Designing an antibody Fv against the flagellar assembly factor FliW

This site on FliW, from Carboxydothermus hydrogenoformans, poses a problem of mixed chemistry. Nonpolar side chains on its strands and loops lie among arginines, glutamates and exposed backbone groups, and a binder has to cover the former while compensating the latter for any water they lose.

Target sequence: MFILRLFSPAFGEIEADESQIFSFPEGLPGFSHLKKFLLIRHRDNSPFFFLIAIDEPEIYFILIEPSRLLADYHVELSCEQQGLLHLSEETPVLSLNIVRIPPEAKEMIINLKAPVVFNLQEKIARQIILDADYPVRYPIPLSKVKEKADAGTK

Starting antibody Fv: VH: QVQLVQPGAEVKKPGTSVKLSCKASGGTFSNYAMHWVRQAPGQGLEWIGEIIPIFGTANYNQKFQGRATLTVDKSTSTAYMELSSLRSEDTAVYYCAREEYYYGLGSYYGMDVWGQGTLLTVSS VL: DIVMTQSPDSLAMSLGERVTLNCKASQSVDSYVSWYQQKPGQSPKLLIYDASNRATGVPDRFSGSGSATDFTLTISSVQAEDVADYHCQQYYSTPWTFGQGTKLEIK

In silico complex, binder last:
């Protein structure tokens, strides 16, 4: 079940199984040499995920699932993009957006122009540049996320 | 180690256009947002806009919308800013500046490398 | 547009003195403020980002603080090479805007 242990300066020791490992055939922009990433949800019912480079675990990204926070945000992939991700109509897909959260900031900045799209069956992923005119730098209050997370737990 | 190289000066007549270049060397061009900022003589800094090469997106200060056009040539690692319908008040030093976009949580969010600037003079 | 107002407009300090430069935003900009140093005839150089983080290679005597609307840049012991104009900048909302600058001189 567990197939990987790694140490990350930000997360300490991490144990992961095969279902959490994704291949990035072209890496991420600026990190094209990093071909494998570990995807970890922050906690149950959190919209936050961490994407950790397996070969260089000091490099990581914070991702957010935008669906419940941004009702009008739609990820529409071209046929070519669907082909690059090996997607068919029945393929389970996860779409997450990279965020930046400076220390002590009350708002995070979401890249809505270029989601990271995961093929959950074949375990491949890519950052996709959408045709729609979404902003690269979109602020959203962290309190909006906390309110949704707290509503599910007592 | 990253350097942004700009021509030193340009002279133009009012009503014409100019296309300023900014060539990046060292480091990966696609990792950066490229910003354009100008400074009129004796004045403060004014943001014109940004372009992020890997996404092909440009955002403009609305003051320059319709007159400024930001583009990139990835093959030469060169950013361009074109300004049309020039006026004497466009006389300024025009800087390009990079912002590292993908360097992990909490790394850099600011224009950390600047070109030396191009002095644009617009006069009759 | 968010207006960034710096104070004072200029000041002259003796070597080794503590310097505090102020920047006030016309509305909240959260922590999305940077500070730049611009020596005469040179392009700006990043000192501080996200209100309080020093950029790489910036000496420890430079520090930033503040949130929402009120921000400060502090030089704990001013040196001769610190003669420059200092600009604050917000990057909370487009257009990104700079303060008018503060000129620092040595007596």
């Amino acid at each position: 079940m567990f197939i990987l242990r790694l140490f990350s300066p930000a997360f300490g020791e991490i144990e992961a199984d095969e279902s959490q490992i994704f291949s990035f055939p072209e890496g991420l922009p600026g990190f094209s040499h990093l071909k494998k990433f570990l995807l970890i949800r922050h906690r149950d019912n959190s919209p936050f995920f961490f994407l950790i480079a397996i070969d260089e675990p000091e490099i990581y990204f914070i991702l957010i699932e935008p669906s419940r926070l941004l009702a009008d945000y739609h990820v529409e992939l071209s046929c070519e993009q669907q082909g690059l991700l090996h997607l068919s109509e029945e393929t389970p897909v996860l779409s997450l957006n990279i965020v930046r959260i400076p220390p002590e900031a009350k708002e995070m900045i979401i890249n809505l122009k270029a989601p990271v799209v995961f093929n959950l069956q074949e375990k491949i992923a890519r950052q996709i540049i959408l045709d729609a005119d979404y902003p690269v730098r979109y602020p959203i209050p962290l309190s909006k996320v906390k309110e949704k997370a707290d509503a599910g737990t007592k | 180690q990253v350097q942004l190289v700009q021509p030193g000066a340009e002279v133009k007549k009012p009503g014409t256009s100019v296309k300023l270049s900014c060539k990046a060397s060292g480091g990966t061009f696609s990792n950066y947002a490229m910003h354009w900022v100008r400074q009129a003589p004796g004045q403060g800094l004014e943001w014109i806009g940004e372009i992020i090469p890997i996404f092909g997106t440009a955002n403009y200060n609305q003051k320059f919308q319709g007159r400024a056009t930001l583009t990139v040539d990835k093959s030469t690692s060169t950013a361009y800013m074109e300004l049309s319908s020039l006026r004497s008040e466009d006389t300024a030093v025009y800087y390009c500046a990079r912002e590292e976009y993908y360097y992990g949580l909490g790394s850099y969010y600011g224009m950390d490398v600047w070109g030396q600037g191009t002095l644009l003079t617009v006069s009759s | 547009d968010i207006v960034m107002t710096q104070s004072p407009d200029s000041l002259a300090m003796s070597l080794g003195e503590r310097v505090t430069l102020n920047c006030k935003a016309s509305q909240s900009v959260d922590s999305y403020v940077s500070w730049y140093q611009q020596k005469p005839g040179q392009s700006p150089k990043l000192l501080i980002y996200d209100a309080s983080n020093r950029a790489t290679g910036v000496p420890d005597r430079f520090s930033g603080s503040g949130s929402a609307t009120d921000f400060t840049l502090t030089i704990s012991s001013v040196q001769a090479e610190d003669v420059a104009d200092y600009h604050c900048q917000q990057y909370y909302s487009t257009p990104w805007t700079f303060g008018q600058g503060t000129k620092l001189e040595i007596k």

The structures and binding effects described here are all computed predictions, so experiments might tell a different story. Numbering runs sequentially along each chain, not by an antibody scheme. Binder residues always carry VH or VL, and residues without that label belong to FliW. Each trial is compared with the parent sequence, meaning the best design so far.

In the starting model, VH Glu50 and VH Glu99 form salt bridges with Arg137, while VL Asp50 pairs with Arg100. VH Phe55 rests on a patch around Ile129 and Val136, and CDR-L1 meets the target segment from Pro102 to Glu107.

1. What happens when VH G56D and VH L105S are made together? VH Gly56 in CDR-H2 has no stable target contact, while VH Leu105 in CDR-H3 lies against Tyr60 and Ile62. The pair is predicted to be neutral, and the parent sequence stays. The aspartate finds no partner, the serine only grazes Glu58 and Tyr60, and VH Tyr103 takes over from VH Tyr102 at Ile98. Two small effects cannot be told apart here from two that cancel.

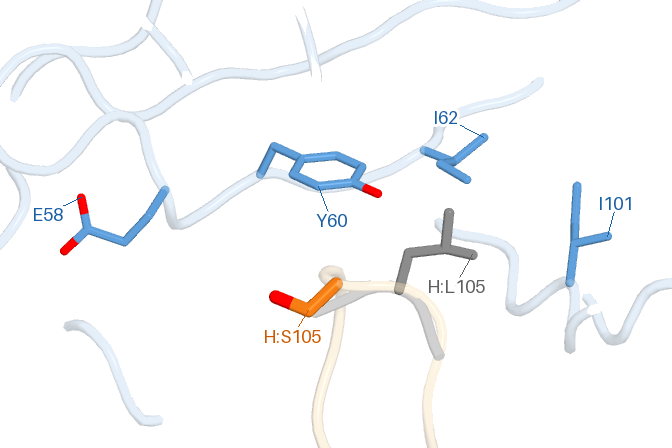
VH L105S with FliW Glu58, Tyr60 and Ile62, showing the old side chain in gray, the new one in orange and target residues in blue, as in all close-ups. Dashes in these pictures mark polar contacts in a single prediction; only those that persist from model to model count as bonds in the text.

2. What does adding a hydroxyl through VH F55Y do? VH Phe55 in CDR-H2 contacts Ala114, Gln127, Ile129 and Val136. The mutation is predicted to improve binding slightly and is carried forward. The tyrosine keeps the contacts with Ala114, Ile129 and Val136 and hydrogen-bonds to Asn111. It probably suits a nonpolar patch that has a polar partner at its edge.

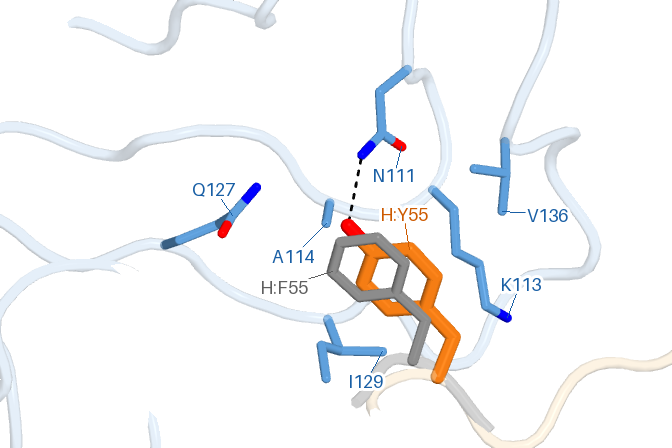
VH F55Y among FliW Asn111, Ala114, Gln127, Ile129 and Val136.

3. How do VH I54F, VH Y55F and VH L105S fare as a set? VH Ile54 touches Pro29, VH Tyr55 bonds to Asn111 from its nonpolar patch, and VH Leu105 touches Tyr60. The variant is inferior by the score and is dropped. It cannot be placed reliably on FliW, so its contacts are unknown. Crowding near Pro29 and loss of the hydroxyl are possible causes, but neither is isolated.

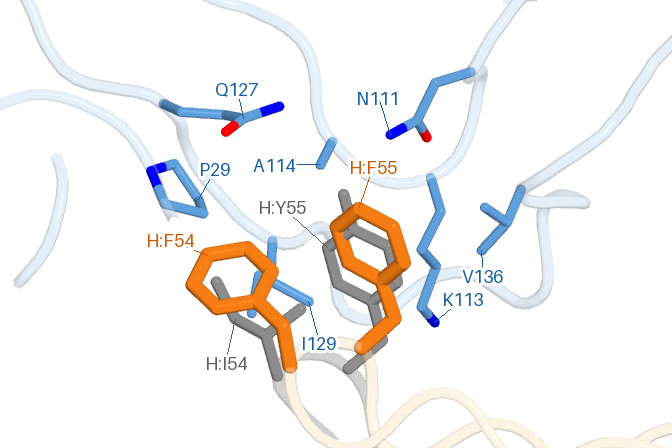
VH Y55F and VH I54F with FliW Pro29, Asn111, Ile129 and Val136.

4. What if VH Y55F and VH L105S are joined by VH G110Y? The first two alter the contacts at Asn111 and Tyr60 again, while VH Gly110 in CDR-H3 has no lasting contact with FliW. This combination is predicted to be strongly deleterious and is set aside. Again no dependable binding geometry emerges. A large ring in place of glycine could distort the loop, though that is only an inference.

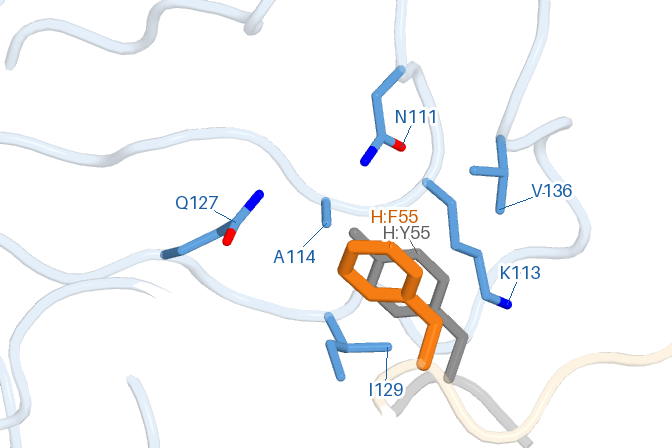
VH Y55F with FliW Asn111, Ala114, Ile129 and Val136.

5. What if VH Y55F and VH L105S come with VH Y101W instead? Besides the contacts at Asn111 and Tyr60, this involves VH Tyr101, which lies against Val136 and Arg137 and hydrogen-bonds to the Val136 backbone. The set is predicted to impair binding slightly and is not kept. Both new rings preserve the packing but lack the tyrosines' hydrogen bonds, while the serine bonds to the backbone of Glu58 and Tyr60. The losses may just outweigh the gains.

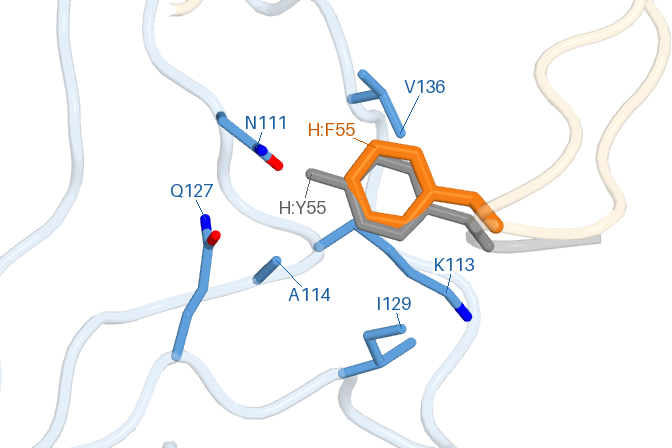
VH Y55F beside FliW Asn111, Ala114, Ile129 and Val136.

6. What follows from exchanging a charge for a ring with VH E50Y? VH Glu50 in CDR-H2 forms a salt bridge with Arg137. The mutation is predicted to be deleterious, so the glutamate stays. The tyrosine rests against Arg137, but the binder shifts and VH Tyr101 loses its packing against Val136 and Arg137. Aromatic contact at this position apparently cannot replace charge pairing.

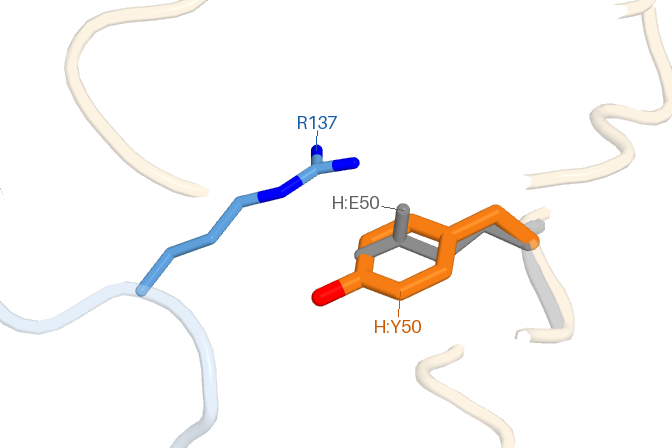
VH E50Y beside FliW Arg137.

7. How does VH L105S behave alone? In the parent sequence, VH Leu105 leans on Tyr60. The variant is superior by the score and becomes the parent sequence. The serine still contacts Tyr60 and adds a hydrogen bond to the Glu58 backbone, suggesting that a small polar group suits this exposed main chain. The accompanying mutations may have masked that benefit in earlier trials, all of which also had phenylalanine at VH position 55.

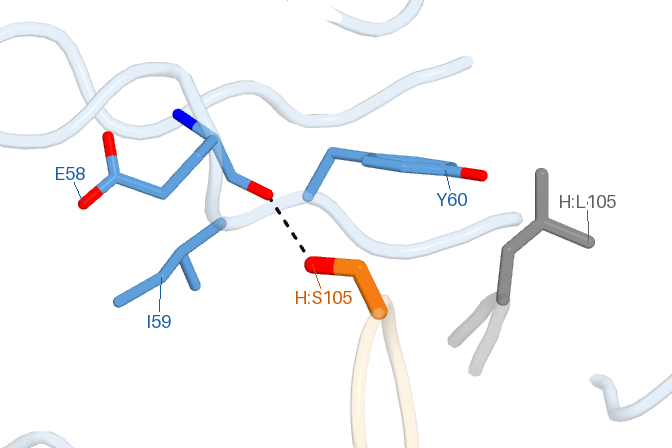
VH L105S with FliW Glu58, Ile59 and Tyr60, the old binder overlaid on the new pose.

8. What comes of VH Y103W with VL S31R? VH Tyr103 in CDR-H3 contacts Phe61 and Asn111, while VL Ser31 in CDR-L1 only brushes Pro103, Glu104 and Ala105. The pair is predicted to be slightly beneficial, and both mutations are retained. The tryptophan spreads across Ile98, Arg100, Ile109, Ile110, Asn111 and Arg137. The new arginine bonds to the Pro103 backbone and forms a salt bridge with Glu104. Broader packing, charge pairing or both could account for the gain.

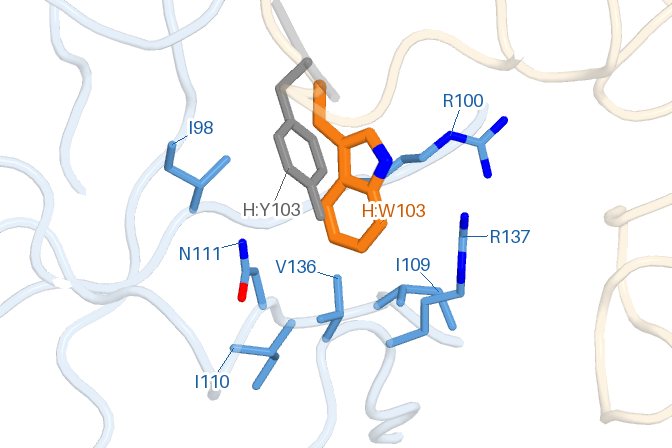
VH Y103W among FliW Ile98, Arg100, Ile109, Ile110, Asn111 and Arg137.

9. How does the design respond to VH Y109E and VL D30M? VH Tyr109 lies against Arg100, and VL Asp30 contacts Ala105 and Lys106 while bonding to the backbone of Lys106 and Glu107. The result is far inferior by the score and is discarded. No trustworthy complex is obtained. Methionine cannot reproduce a carboxylate's hydrogen bonds, and glutamate lacks the ring that met Arg100, so either mutation might be responsible.

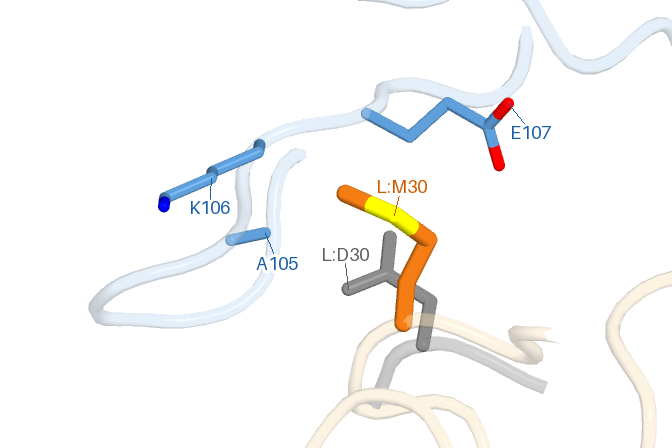
VL D30M with FliW Ala105, Lys106 and Glu107.

10. What is the effect of a smaller ring, VH Y102H? VH Tyr102 in CDR-H3 sits against Phe31. The mutation is predicted to impair binding and is not adopted. The histidine holds no stable contact, VH Asn31 loses Gly30, and VH Trp103 leaves Arg100 while picking up Pro29, Phe31 and Phe61. In this parent sequence, the tyrosine may help position the loop.

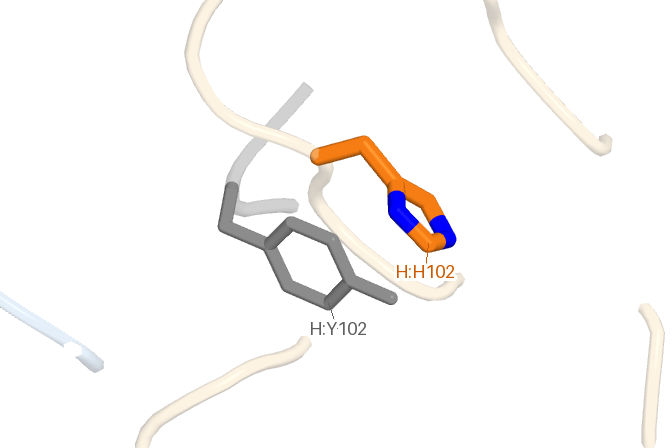
VH Y102H with the old binder overlaid on the new pose and no target residue near enough to draw.

11. What does VL T94Y do in CDR-L3? VL Thr94 makes no consistent contact with FliW. The mutation is predicted to improve binding and joins the parent sequence. The tyrosine hydrogen-bonds to Arg137, probably because its longer side chain carries a hydroxyl across a gap that threonine cannot span.

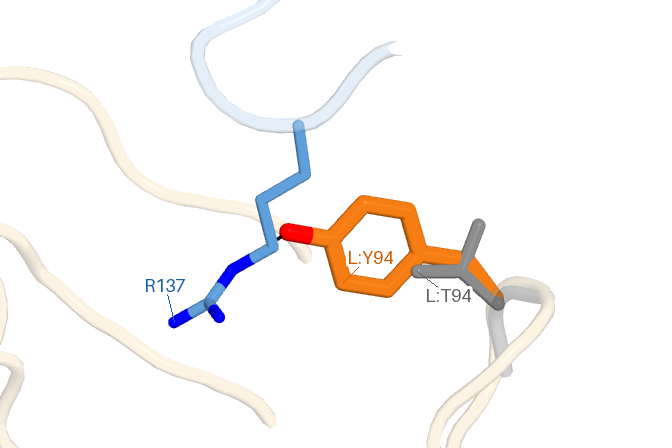
VL T94Y beside FliW Arg137.

12. How do VH N31D and VH Y102H perform together? VH Asn31 in CDR-H1 bonds to the Gly30 backbone, and VH Tyr102 now covers Pro29, Gly30 and Phe31. The predicted effect is neutral, leaving the parent sequence unchanged. The aspartate keeps the backbone bond and also packs against Gly30, while the histidine touches Pro29 and Phe31. The same target loop remains covered, which may explain why so little changes.

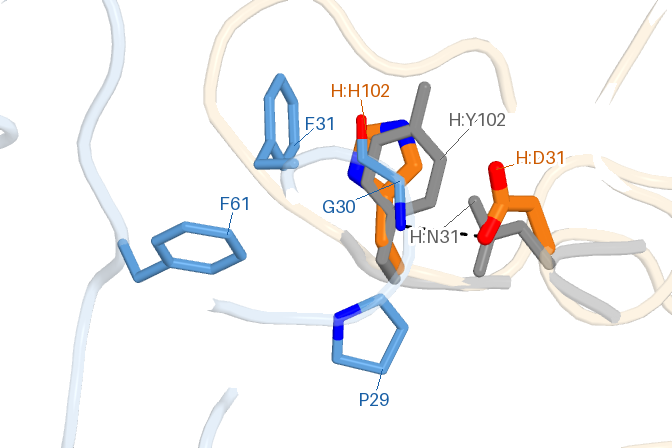
VH Y102H and VH N31D with FliW Pro29, Gly30, Phe31 and Phe61.

13. What happens when VL Y91E puts an acid near the target's arginines? VL Tyr91 in CDR-L3 makes only glancing contact with Arg100. The mutation is predicted to impair binding severely and is rejected. The glutamate does form a salt bridge with Arg137, but VH Tyr101 loses its packing against Val136, VH Tyr102 moves from Phe31 to Arg100 and Ile109, and VH Trp103 loses Arg100. The original ring may support CDR-H3, a role that a new salt bridge would not replace.

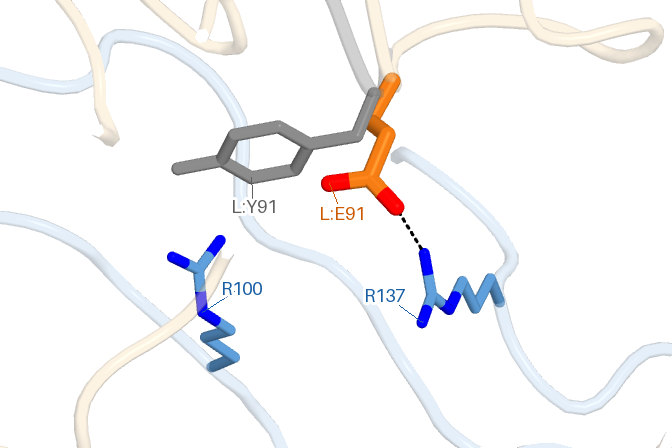
VL Y91E with FliW Arg100 and Arg137.

14. What do VH G106K and VL N53Y contribute? Neither VH Gly106 in CDR-H3 nor VL Asn53 in CDR-L2 engages the target steadily. The variant is about level by the score and is not carried forward. The lysine forms a salt bridge with Glu58 and the tyrosine meets Pro103, while VH Ile54 loses Pro29. The new contacts may only repay their cost in lost hydration and flexibility.

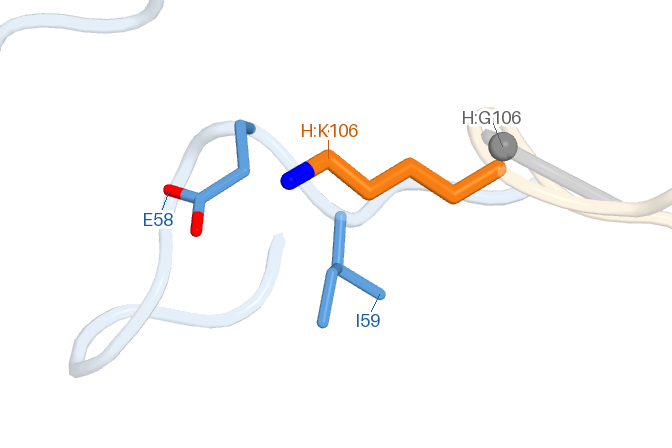
VH G106K with FliW Glu58 and Ile59.

15. What results from VH M34I, VH Y102H and VH Y109W? VH Tyr102 covers Pro29 through Phe31, whereas VH Met34 and VH Tyr109 have no stable target contact in the current model. The set is predicted to be neutral, and the parent sequence stands. The isoleucine makes no steady contact, the histidine keeps Phe31, and the tryptophan reaches Arg100 and Arg137. Any gain may be offset, since VL Tyr94 loses its bond to Arg137 and VL Arg31 its salt bridge with Glu104.

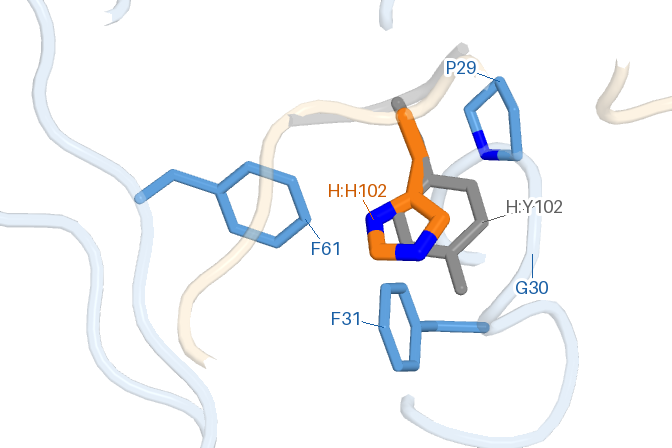
VH Y102H with FliW Pro29, Gly30, Phe31 and Phe61.

16. How does VH Y102H alone fare in the present parent sequence? VH Tyr102 again starts against Pro29, Gly30 and Phe31. The variant is slightly superior by the score and is kept. The histidine touches only Phe31, so the contacts do not explain the gain. The parent sequence differs from that of trial 10 only by VL T94Y, which suggests that the preference here depends on the rest of the interface.

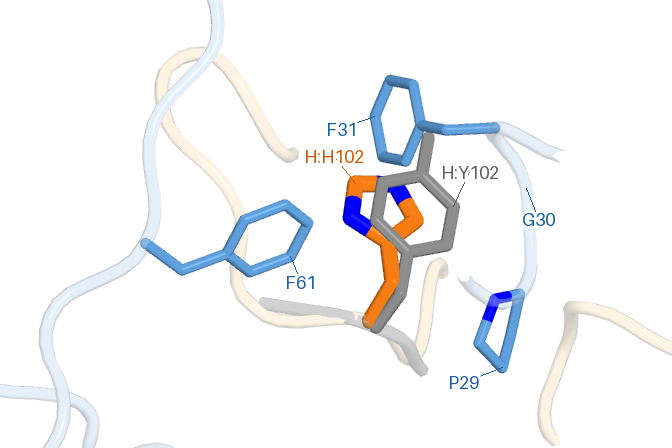
VH Y102H near FliW Pro29, Gly30, Phe31 and Phe61.

17. What is the combined effect of VH E50R, VH W103D and VL Y94Q? All three original residues meet Arg137: VH Glu50 by a salt bridge, VL Tyr94 by a hydrogen bond, and VH Trp103 as part of a broad contact that includes Ile98 and Ile109. The set is predicted to be strongly deleterious and is dropped. Its placement on FliW is uncertain. Charge repulsion at Arg137 and the loss of aromatic surface are plausible causes, but their shares cannot be separated.

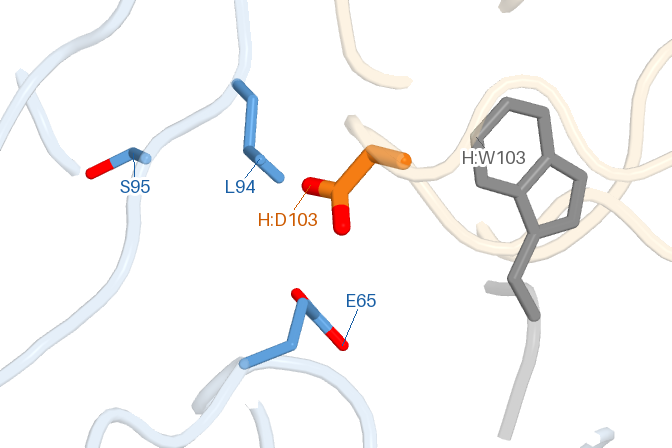
VH W103D with FliW Glu65, Leu94 and Ser95, the old binder overlaid on the new pose.

18. How do VH N31D, VH Y108P and VL S93R affect the design? VH Asn31 touches Gly30, while VH Tyr108 and VL Ser93 have no regular partner on FliW. Together they are predicted to be neutral and are not retained. The aspartate adds a bond to the Gly30 backbone, and the proline and arginine remain unengaged. VH Tyr101 trades Val136 and Arg137 for Pro29, a rearrangement that might cancel any benefit.

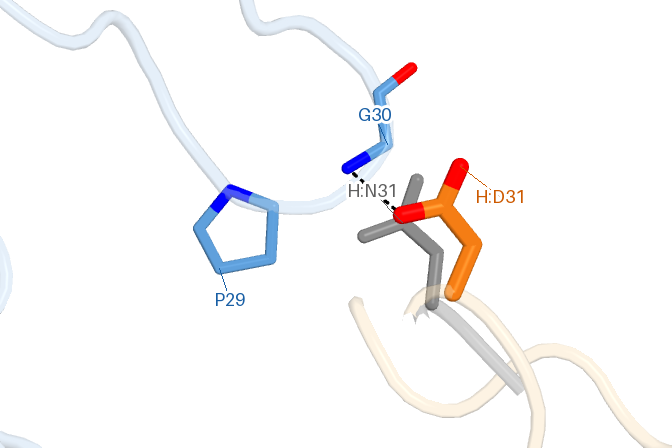
VH N31D beside FliW Pro29 and Gly30.

19. What happens when VH N31D is paired with VH Y101M? VH Asn31 touches Gly30, and VH Tyr101 contacts Val136 and Arg137 with a hydrogen bond to the Val136 backbone. The pair is predicted to improve binding, and both mutations are kept. The aspartate lies against Pro29 and Gly30 and bonds to the Gly30 backbone, while the methionine retains only Arg137. A closer fit at Gly30 or a more adaptable side chain beside Arg137 could be the reason, but neither mutation is tested alone.

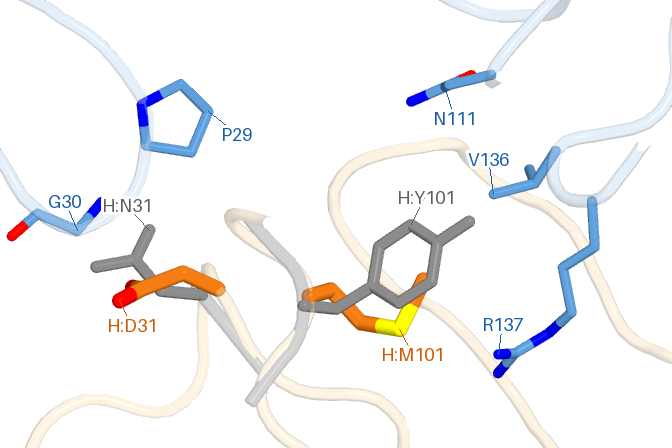
VH Y101M and VH N31D with FliW Pro29, Gly30, Asn111, Val136 and Arg137.

The design from trial 19 is the best overall. It is far superior to the start by the score, and its interface is modelled with confidence. It carries VH N31D, F55Y, Y101M, Y102H, Y103W and L105S, together with VL S31R and T94Y.

Final sequence: VH: QVQLVQPGAEVKKPGTSVKLSCKASGGTFSDYAMHWVRQAPGQGLEWIGEIIPIYGTANYNQKFQGRATLTVDKSTSTAYMELSSLRSEDTAVYYCAREEMHWGSGSYYGMDVWGQGTLLTVSS VL: DIVMTQSPDSLAMSLGERVTLNCKASQSVDRYVSWYQQKPGQSPKLLIYDASNRATGVPDRFSGSGSATDFTLTISSVQAEDVADYHCQQYYSYPWTFGQGTKLEIK

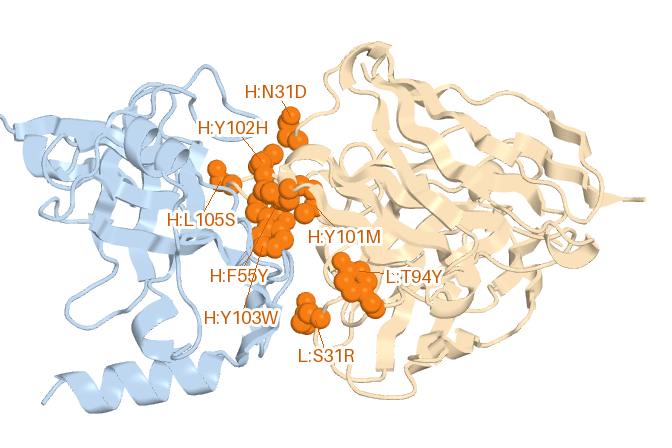
The whole final complex, with FliW in pale blue, the binder in pale orange and side chains that differ from the start as orange spheres.

The predictions favor a binder that surrounds FliW Arg137 with complementary groups: acids at VH positions 50 and 99, a hydrogen-bonding tyrosine at VL position 94, and packing from VL Trp96, VH Met101 and VH Trp103. That last ring also spans Ile98, Ile109 and Arg100, and Arg100 is further met by VL Asp50 and VH Tyr109.

Around this center, the models favor tyrosine at VH position 55, which covers nonpolar surface and bonds to Asn111, and a small polar serine at VH position 105, beside the backbone of Glu58 and Tyr60. VH Asp31, VL Asp30, VL Arg31 and VL Tyr32 also bond to target backbone, although their separate contributions are untested. The choice between histidine and tyrosine at VH position 102 depends on context.

The predictions disfavor giving up the acid at VH position 50 or replacing the ring at VL position 91 with an acid. Combined mutations also suggest caution about adding bulk at VH positions 54 and 110, putting acids at VH positions 103 and 109, or removing VL Asp30. An extra salt bridge does not by itself ensure better predicted binding, and new contacts appear most useful when they leave the existing ones in place.